# Reading mutations in a nanobody against a DUF4352 protein

A methionine stands out on the face of the DUF4352 domain-containing protein from Microbacterium, its long, nonpolar side chain lying on a strand among threonines and charged residues. This surface is the site for the nanobody (VHH) examined here. Every structure and every effect on binding described below is computed, and none has been measured.

Target sequence: MSSASASAPATDETPSPNPSDSATEGSAAPDIDADQPVAKVMRPGSTEAPSHTAEPASTSEPVSYTDGVTLQIMDVTWAEETSQGPGSFPGRPYARLTLRLANASDTAIDLGTAVLTLLDQTSGAVPRVYAAEADVQDFSGTLEPGETTTAVYAFAVPDESRSQITLVVDFDATHTSAVFRGALS

Starting nanobody: EVQLVESGGGLVQPGGSLRLSCAASGFKFKNSIMSWVRQAPGKGLEWVAVIFPSGGNTDYVDSVKGRFTISRDNAKKSLYLQMNSLRAEDTAVYYCARVKGSIISPRRLNIAVRGQGTLVTVSS

Folding the sequences together gives this model.
């Protein structure tokens, strides 16, 4: 039952060197640390590699896709959690990020499965903050061609990590994840 | 009970200036995307300017770029619009507005709340 190790334990999420370009193209191990530091979420019914790509950007620049879609960090504010009770972390600092996604492509974008990951200097994922006082609002709904939408995410970024983070935004099946690197001001 | 109260409107000659103010209460102003919208006599609402929570990013409808400046003071829960080089076509009732949720687009206004407005008349 070696499948136990090879297939079962990885739960089909084995760090397979089979990055979406299987067949003939560039083998299994693309440079995942440079452009795509977080594996893209698998979405049921989506079997093709994303057809629209973008270069990583600094946290002060937009990520621009080949189809005209752009994503930008529009605002960063800092606060501390104040909630009491189970699961709360009073006094914990967090960054409140306002993001803007502009759809200059010809097709609607379903944002209902968007996933954001913020990594600190050690590539460790920073926890999301969902406390009511953070006033967060995930990407949601359908963004029609020509429309722009905003979303608000909060992350418990430690003060010592503010100068160097990586934010990865995986917003749908047809676009590679957007990657931002730099300081959160 | 959200409240937005605009002030600073009035009669001014073409080329003149006005500064509009909006006092906000009843919501977390410092977390809100805020906007000015206007309605000329007999016309629909027009989006004029938007400002993000920290005040660092703004955007404007093309017809006012370079002439109008949106700003905010989060400690005073106040929103401002400095209007310079005013033209007759800027005549309108101006409203302070809290942007609702996700869509910010000149093609589709998405406001949660607006005030009663302040009239700006630009006339020689």
């Amino acid at each position: 039952m070696s499948s136990a190790s090879a297939s079962a334990p990885a739960t089909d999420e084995t760090p397979s060197p089979n990055p979406s370009d299987s067949a003939t193209e560039g083998s299994a191990a693309p440079d995942i640390d440079a452009d795509q530091p977080v594996a893209k979420v698998m979405r049921p019914g989506s079997t093709e590699a994303p057809s629209h790509t973008a270069e990583p950007a600094s946290t002060s620049e937009p990520v621009s896709y080949t189809d005209g879609v752009t994503l930008q960090i529009m605002d960063v504010t800092w606060a501390e959690e104040t909630s009491q009770g189970p699961g709360s972390f009073p006094g914990r600092p967090y960054a409140r990020l306002t993001l803007r996604l502009a759809n200059a492509s010809d097709t609607a974008i379903d944002l209902g499965t968007a996933v954001l990951t913020l990594l600190d200097q050690t590539s460790g994922a920073v926890p999301r903050v969902y406390a009511a006082e953070a006033d967060v609002q995930d990407f949601s709904g359908t963004l029609e061609p020509g429309e722009t939408t905003t979303a608000v995410y909060a992350f418990a970024v430690p003060d010592e990590s503010r100068s160097q983070i990586t934010l990865v935004v995986d917003f749908d099946a047809t676009h590679t994840s957007a990657v931002f690197r730099g300081a959160l001001s | 009970e959200v409240q937005l109260v605009e002030s600073g409107g009035g009669l001014v000659q073409p080329g003149g200036s006005l500064r509009l103010s909006c006092a906000a209460s009843g919501f977390k102003f410092k977390n809100s995307i805020m906007s000015w919208v206007r309605q000329a006599p007999g016309k629909g609402l027009e989006w004029v300017a938007v400002i993000f929570p920290s005040g660092g990013n703004t955007d404007y409808v093309d017809s006012v770029k370079g002439r109008f400046t949106i700003s905010r003071d989060n400690a005073k829960k106040s929103l401002y619009l400095q209007m310079n080089s005013l033209r007759a076509e800027d005549t309108a009732v101006y409203y302070c507005a809290r942007v609702k949720g996700s869509i910010i687009s000149p093609r589709r206004l998405n406001i949660a709340v607006r005030g009663q407005g302040t009239l700006v008349t630009v006339s020689s």

Numbering runs sequentially along each chain, without an antibody scheme. In the starting model, the nanobody's CDR2 loop covers the target's M74, D75 and T98. CDR1 reaches target R96, D135 and T150, while CDR3 runs beside the target strand from T148 to T150. Each candidate makes one mutation in the parent sequence, meaning the best design so far, and only an improvement is carried forward.

## 1. S102G

Changing S102 in CDR3 to glycine is predicted to boost binding. The serine hydrogen-bonds to target T149 through both its side chain and its backbone. Glycine gives up the hydroxyl, keeps the backbone bond and gains a backbone-to-backbone hydrogen bond with target T150. Its conformational freedom probably lets the loop align more closely with the strand. S102G becomes part of the parent sequence.

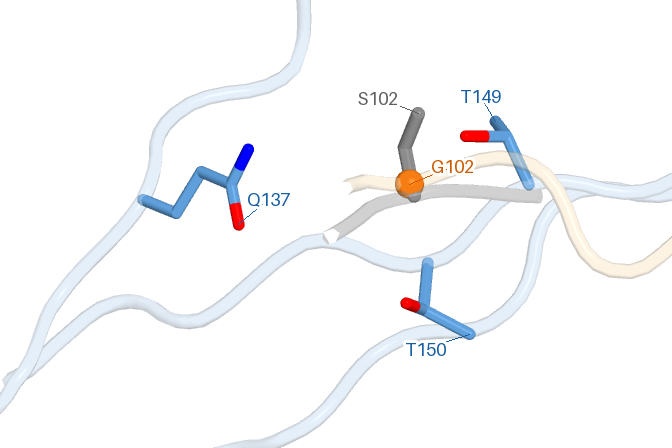
S102G beside target Q137, T149 and T150, with the old side chain in gray, the new residue in orange and target residues in blue. The close-ups each come from a single predicted structure, whose polar contacts are dashed; the discussion ignores those that don't recur across predictions.

## 2. N31D

The CDR1 mutation N31D is expected to reduce affinity. In the parent, the asparagine rests against target R96, whereas the aspartate makes a backbone hydrogen bond to that residue. A negative charge near arginine looks attractive, but target E133 and D135 are also close and may repel it. N31 stays.

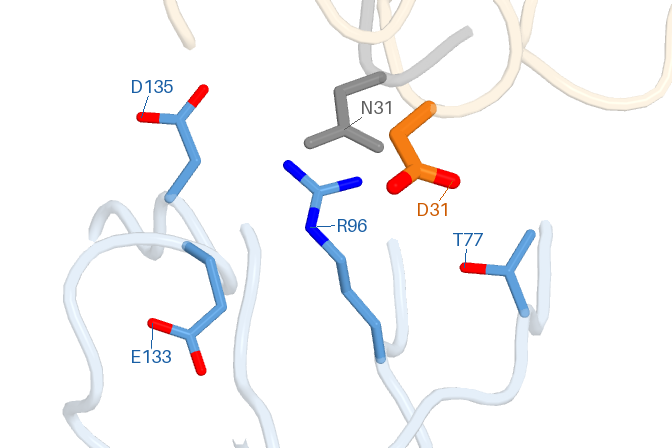
N31D with target T77, R96, E133 and D135.

## 3. R107K

R107K, in CDR3, is predicted to be neutral. Neither arginine nor lysine holds a lasting contact with the target, and the exchange preserves the positive charge, so little changes at the interface. The parent sequence keeps R107.

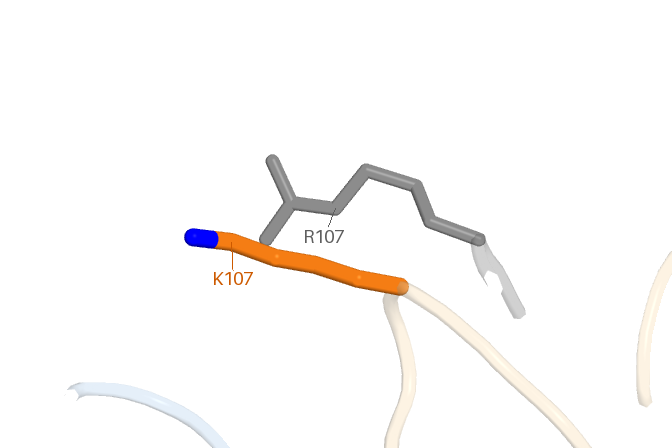
R107K, with the old binder laid onto the new pose and no target residue near enough to draw.

## 4. S105V

The candidate carrying S105V is expected to be a weaker binder. This CDR3 serine lies against target E147, and valine finds no stable partner. The salt bridge from binder R108 to E147 also disappears, as does the packing of binder I33 against target T150. A branched, nonpolar side chain may suit this acidic spot poorly and shift the loop, so serine remains.

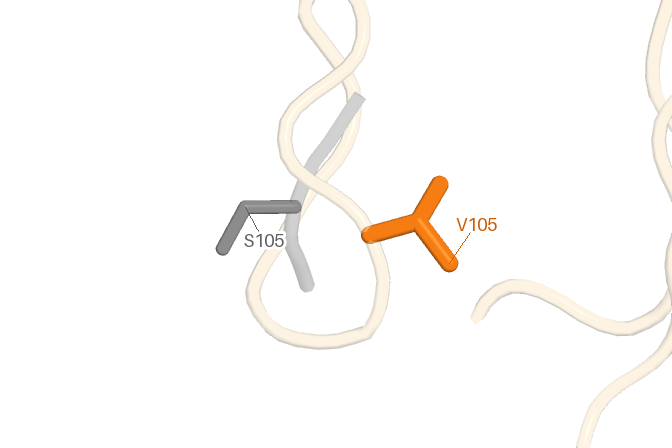
S105V, with the old binder superimposed on the new pose and no target residue within drawing range.

## 5. G101Q

Placing glutamine at CDR3 position 101, G101Q, is expected to leave affinity about the same. Glycine only grazes target Q137 and T150, while glutamine packs against Q137 and hydrogen-bonds to T150. However, binder I33 loses its contact with T150, and binder G102 its backbone bond to target T149. The gains and losses plausibly cancel, and the mutation is not kept.

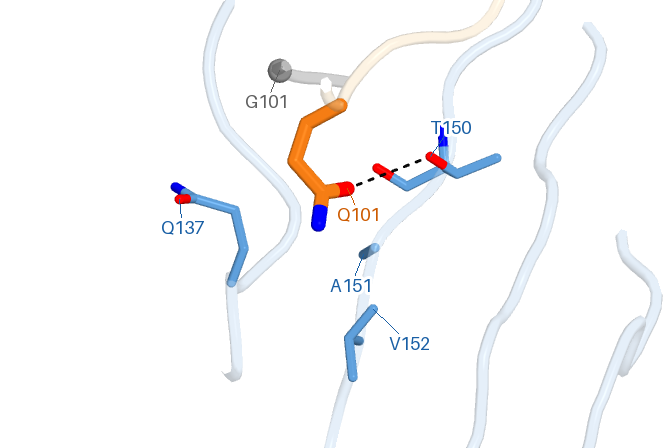
G101Q near target Q137, T150, A151 and V152.

## 6. D59W

D59W, in CDR2, is predicted to be deleterious. The aspartate makes only glancing contact with target R100, although their charges are complementary. The tryptophan variant cannot be placed reliably, so its contacts are unknown. Lost charge attraction or added bulk could be responsible, and D59 is retained.

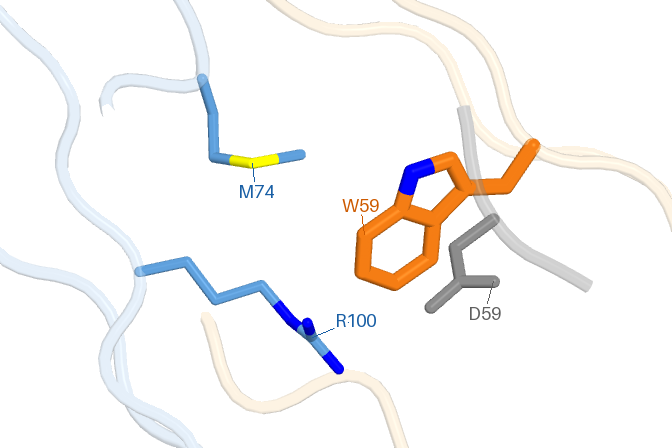
D59W alongside target M74 and R100.

## 7. N31Q

Lengthening the CDR1 amide with N31Q is predicted to diminish binding. Glutamine still packs against target R96, adds a backbone hydrogen bond to it and reaches the backbone of target E133. Elsewhere, binder R98 gains a salt bridge with target D135, while binder G102 loses its backbone bond to target T149. These contacts do not readily explain the decline, a reminder that a busier interface need not be a better one. The parent sequence is unchanged.

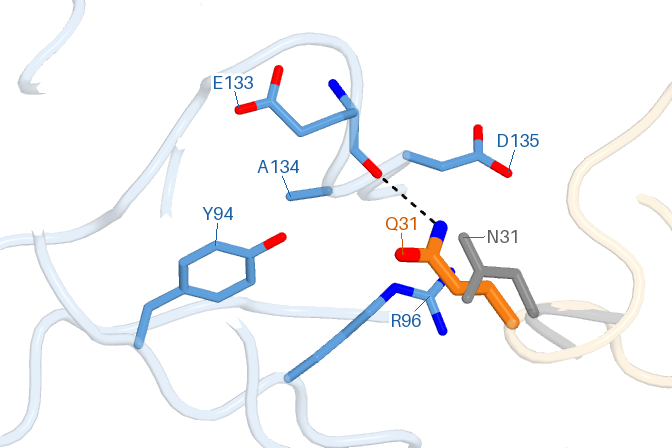
N31Q among target Y94, R96, E133, A134 and D135.

## 8. F52S

F52S is expected to reduce affinity sharply. The CDR2 phenylalanine spreads its ring across target M74, D75, T98 and T150, and with serine the model yields no dependable binding arrangement. Methionine and the methyl groups of threonine offer a good seat for an aromatic ring, which serine is probably far too small to fill. The candidate is set aside.

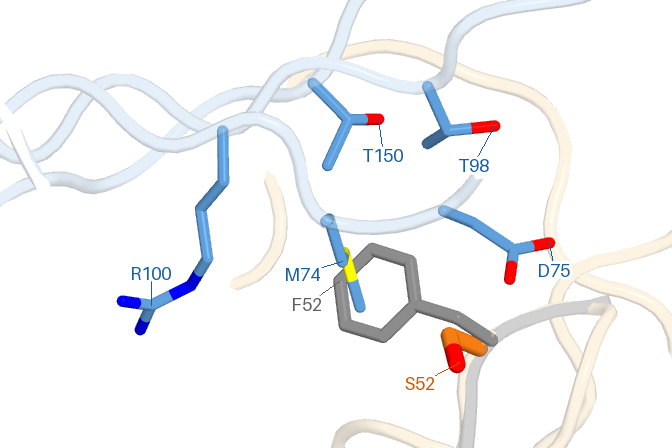
F52S facing target M74, D75, T98, R100 and T150.

## 9. I33T

With I33T in CDR1, the nanobody is expected to be a weaker binder. Isoleucine packs against target T150, whereas the smaller, more polar threonine merely brushes target T98. Binder R98 gains a salt bridge to target D135, and binder I103 a backbone hydrogen bond to target T149, but these apparently do not repay the lost nonpolar contact. I33 stays.

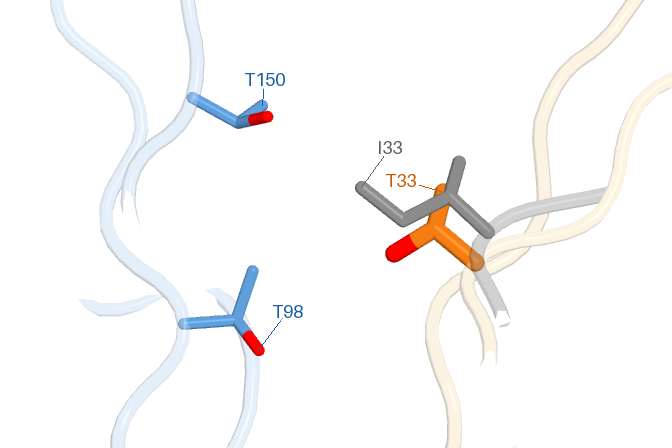
I33T next to target T98 and T150.

## 10. P53I

The CDR2 mutation P53I is predicted to be strongly deleterious. Proline sits against target D75, and the isoleucine variant has no trustworthy placement. Because its ring restricts the backbone, proline may hold the turn that presents binder residues 52 and 54 to the target. It remains in the parent sequence.

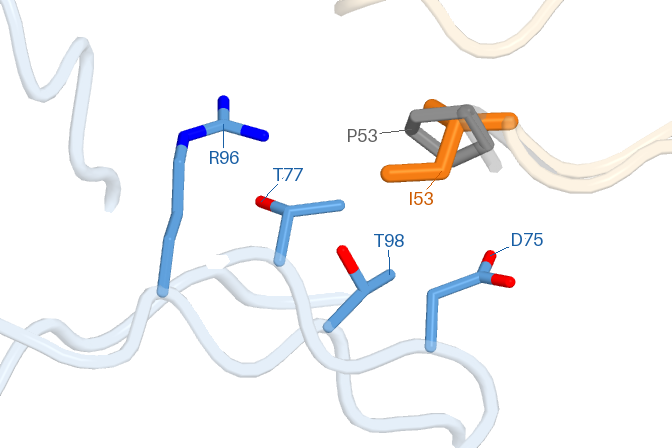
P53I with target D75, T77, R96 and T98.

## 11. F52N

F52N is predicted to diminish binding greatly. The parent's ring covers target M74, D75, T98 and T150, but where the asparagine variant sits is uncertain. Although larger than serine, asparagine is also polar and lacks a broad nonpolar face, which may be why both fare so poorly. The mutation is dropped.

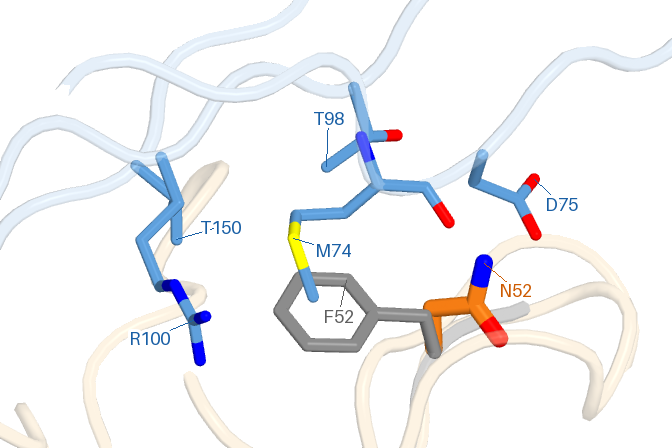
F52N laid onto the earlier design's pose, with target M74, D75, T98, R100 and T150.

## 12. N31K

The N31K candidate is expected to be a much weaker binder. Asparagine lies against target R96, and no reliable complex emerges with lysine, whose positive charge could repel that arginine. Since aspartate and glutamine also fall short, the position seems to favor a side chain that is both short and uncharged. N31 is kept.

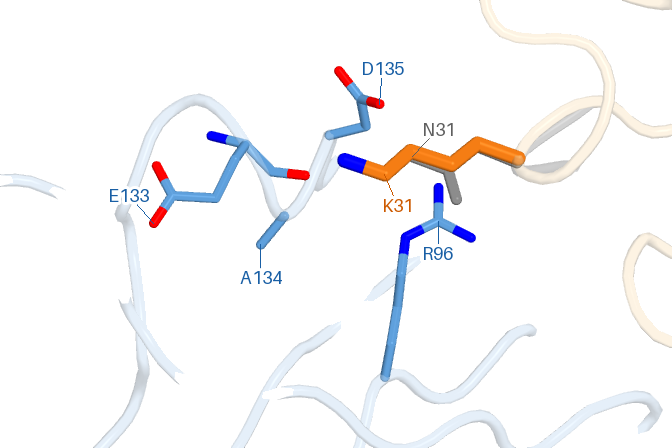
N31K overlaid on the earlier design's pose, with target R96, E133, A134 and D135.

## 13. N57L

Replacing N57 in CDR2 with leucine is expected to reduce affinity substantially. The asparagine both packs against target M74 and hydrogen-bonds to its backbone. Leucine might seem a natural partner for methionine, but its side chain cannot make that bond. This is a likely cause, though the variant's structure is too uncertain to confirm it. The parent keeps N57.

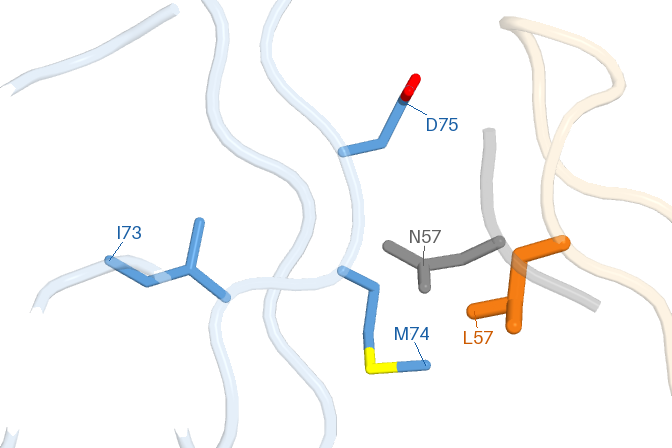
N57L beside target I73, M74 and D75.

## 14. S54K

S54K, also in CDR2, is predicted to be highly deleterious. Serine hydrogen-bonds to target D75 through its backbone and its hydroxyl, and the lysine variant cannot be positioned with confidence. Lysine offers an opposite charge to the aspartate, but its long chain probably cannot reproduce this close-range geometry. S54 is retained.

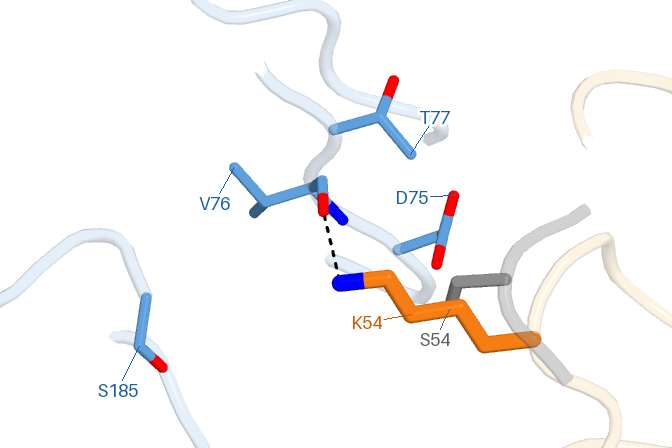
S54K near target D75, V76, T77 and S185.

## 15. K28N

The CDR1 mutation K28N is predicted to have little effect on binding. Both lysine and asparagine only skim target E133, consistent with a position at the rim of the interface. A salt bridge appears between binder R98 and target D135 without bringing an overall advantage, so K28 stays.

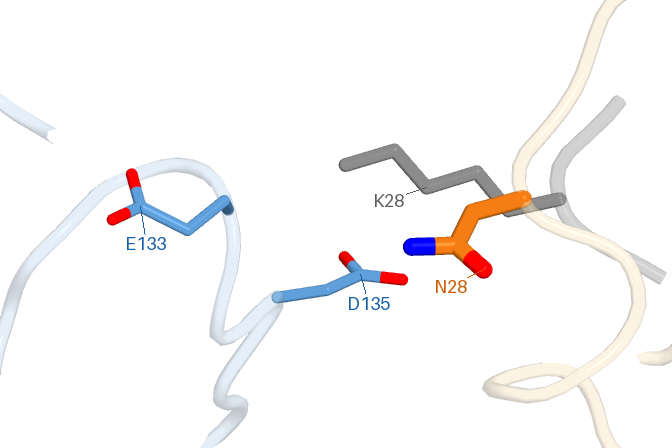
K28N with target E133 and D135.

## 16. F52Y

F52Y is expected to enhance affinity. Tyrosine packs against the same target residues as phenylalanine, namely M74, D75, T98 and T150, so the contacts alone do not explain the gain. It preserves the aromatic face, and its hydroxyl may suit the polar surroundings, although no new hydrogen bond is seen. Y52 joins G102 in the parent sequence.

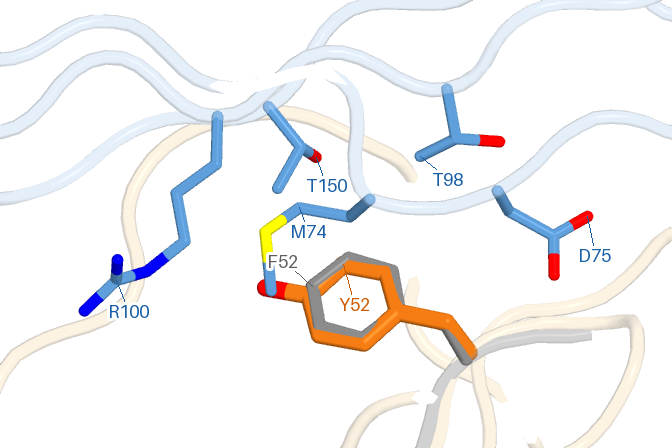
F52Y against target M74, D75, T98, R100 and T150.

## 17. Y52L

Y52L is predicted to diminish binding severely. Tyrosine spans target M74, D75, T98 and T150, whereas leucine gives no convincing model of the complex. Taken with the serine and asparagine candidates, this suggests that nonpolar character is not enough and that the patch needs a wide, flat ring. Y52 remains.

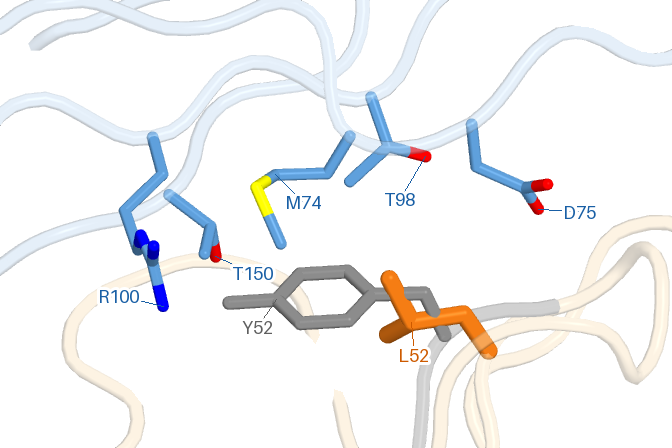
Y52L with target M74, D75, T98, R100 and T150.

## 18. G101P

With G101P in CDR3, the candidate is expected to be a stronger binder. Where glycine scarcely reaches target Q137 and T150, proline packs against target Q137 and V152, although binder I104 loses its packing against T150. Glutamine also reaches Q137 but brings no net benefit, so proline's advantage may come from the nonpolar contact with V152 or from stiffening the loop. The mutation is carried forward.

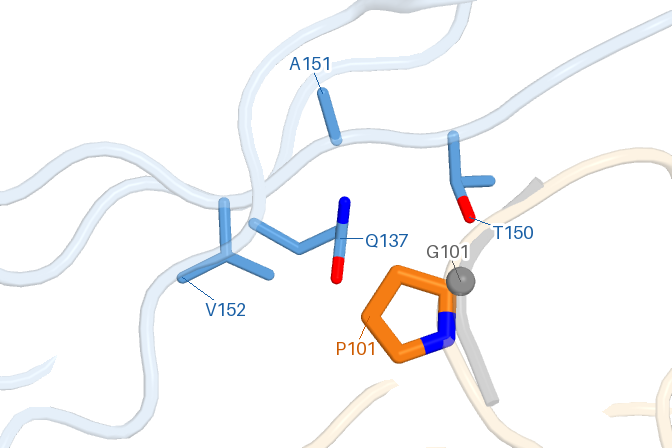
G101P beside target Q137, T150, A151 and V152.

## The resulting design and what the target favors

The best design of the series combines S102G, F52Y and G101P. It is expected to be a much stronger binder than the starting nanobody, and its interface is modelled with moderate confidence.

Final nanobody: EVQLVESGGGLVQPGGSLRLSCAASGFKFKNSIMSWVRQAPGKGLEWVAVIYPSGGNTDYVDSVKGRFTISRDNAKKSLYLQMNSLRAEDTAVYYCARVKPGIISPRRLNIAVRGQGTLVTVSS

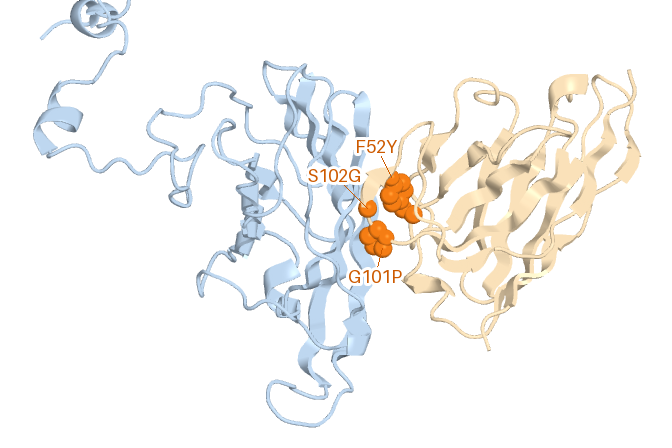
The whole final complex, with the target in pale blue, the binder in pale orange and the side chains that differ from the start as orange spheres.

The predictions favor a CDR2 that fits closely around target M74 and D75. Binder position 52 calls for an aromatic ring, preferably tyrosine, which in the final model lies across target M74, T98 and T150. Around it, binder P53 packs against target D75, the small hydroxyl of binder S54 bonds to the same aspartate, and the amide of binder N57 reaches the backbone of M74.

In CDR3, the predictions favor proline at 101, against target Q137 and V152, followed by glycine at 102. Binder G102 and I104 pair backbone to backbone with target T150 and T148, and serine is preferred to valine at binder position 105. CDR1 does best with a short, neutral amide at 31, beside target R96, and with isoleucine over threonine at 33. The final model also has salt bridges from binder D59, R98 and R108 to target R100, D135 and E147, respectively, though their individual worth is not established.

The predictions weigh most heavily against removing the ring at binder position 52, replacing the proline at 53 with isoleucine, putting leucine at 57 or introducing lysine at 31 or 54. Tryptophan at 59 is also disfavored, while the exchanges tried at 28 and 107 make little difference. On this target, side-chain shape and hydrogen-bond geometry appear to be better guides than simply adding bulk or an opposite charge.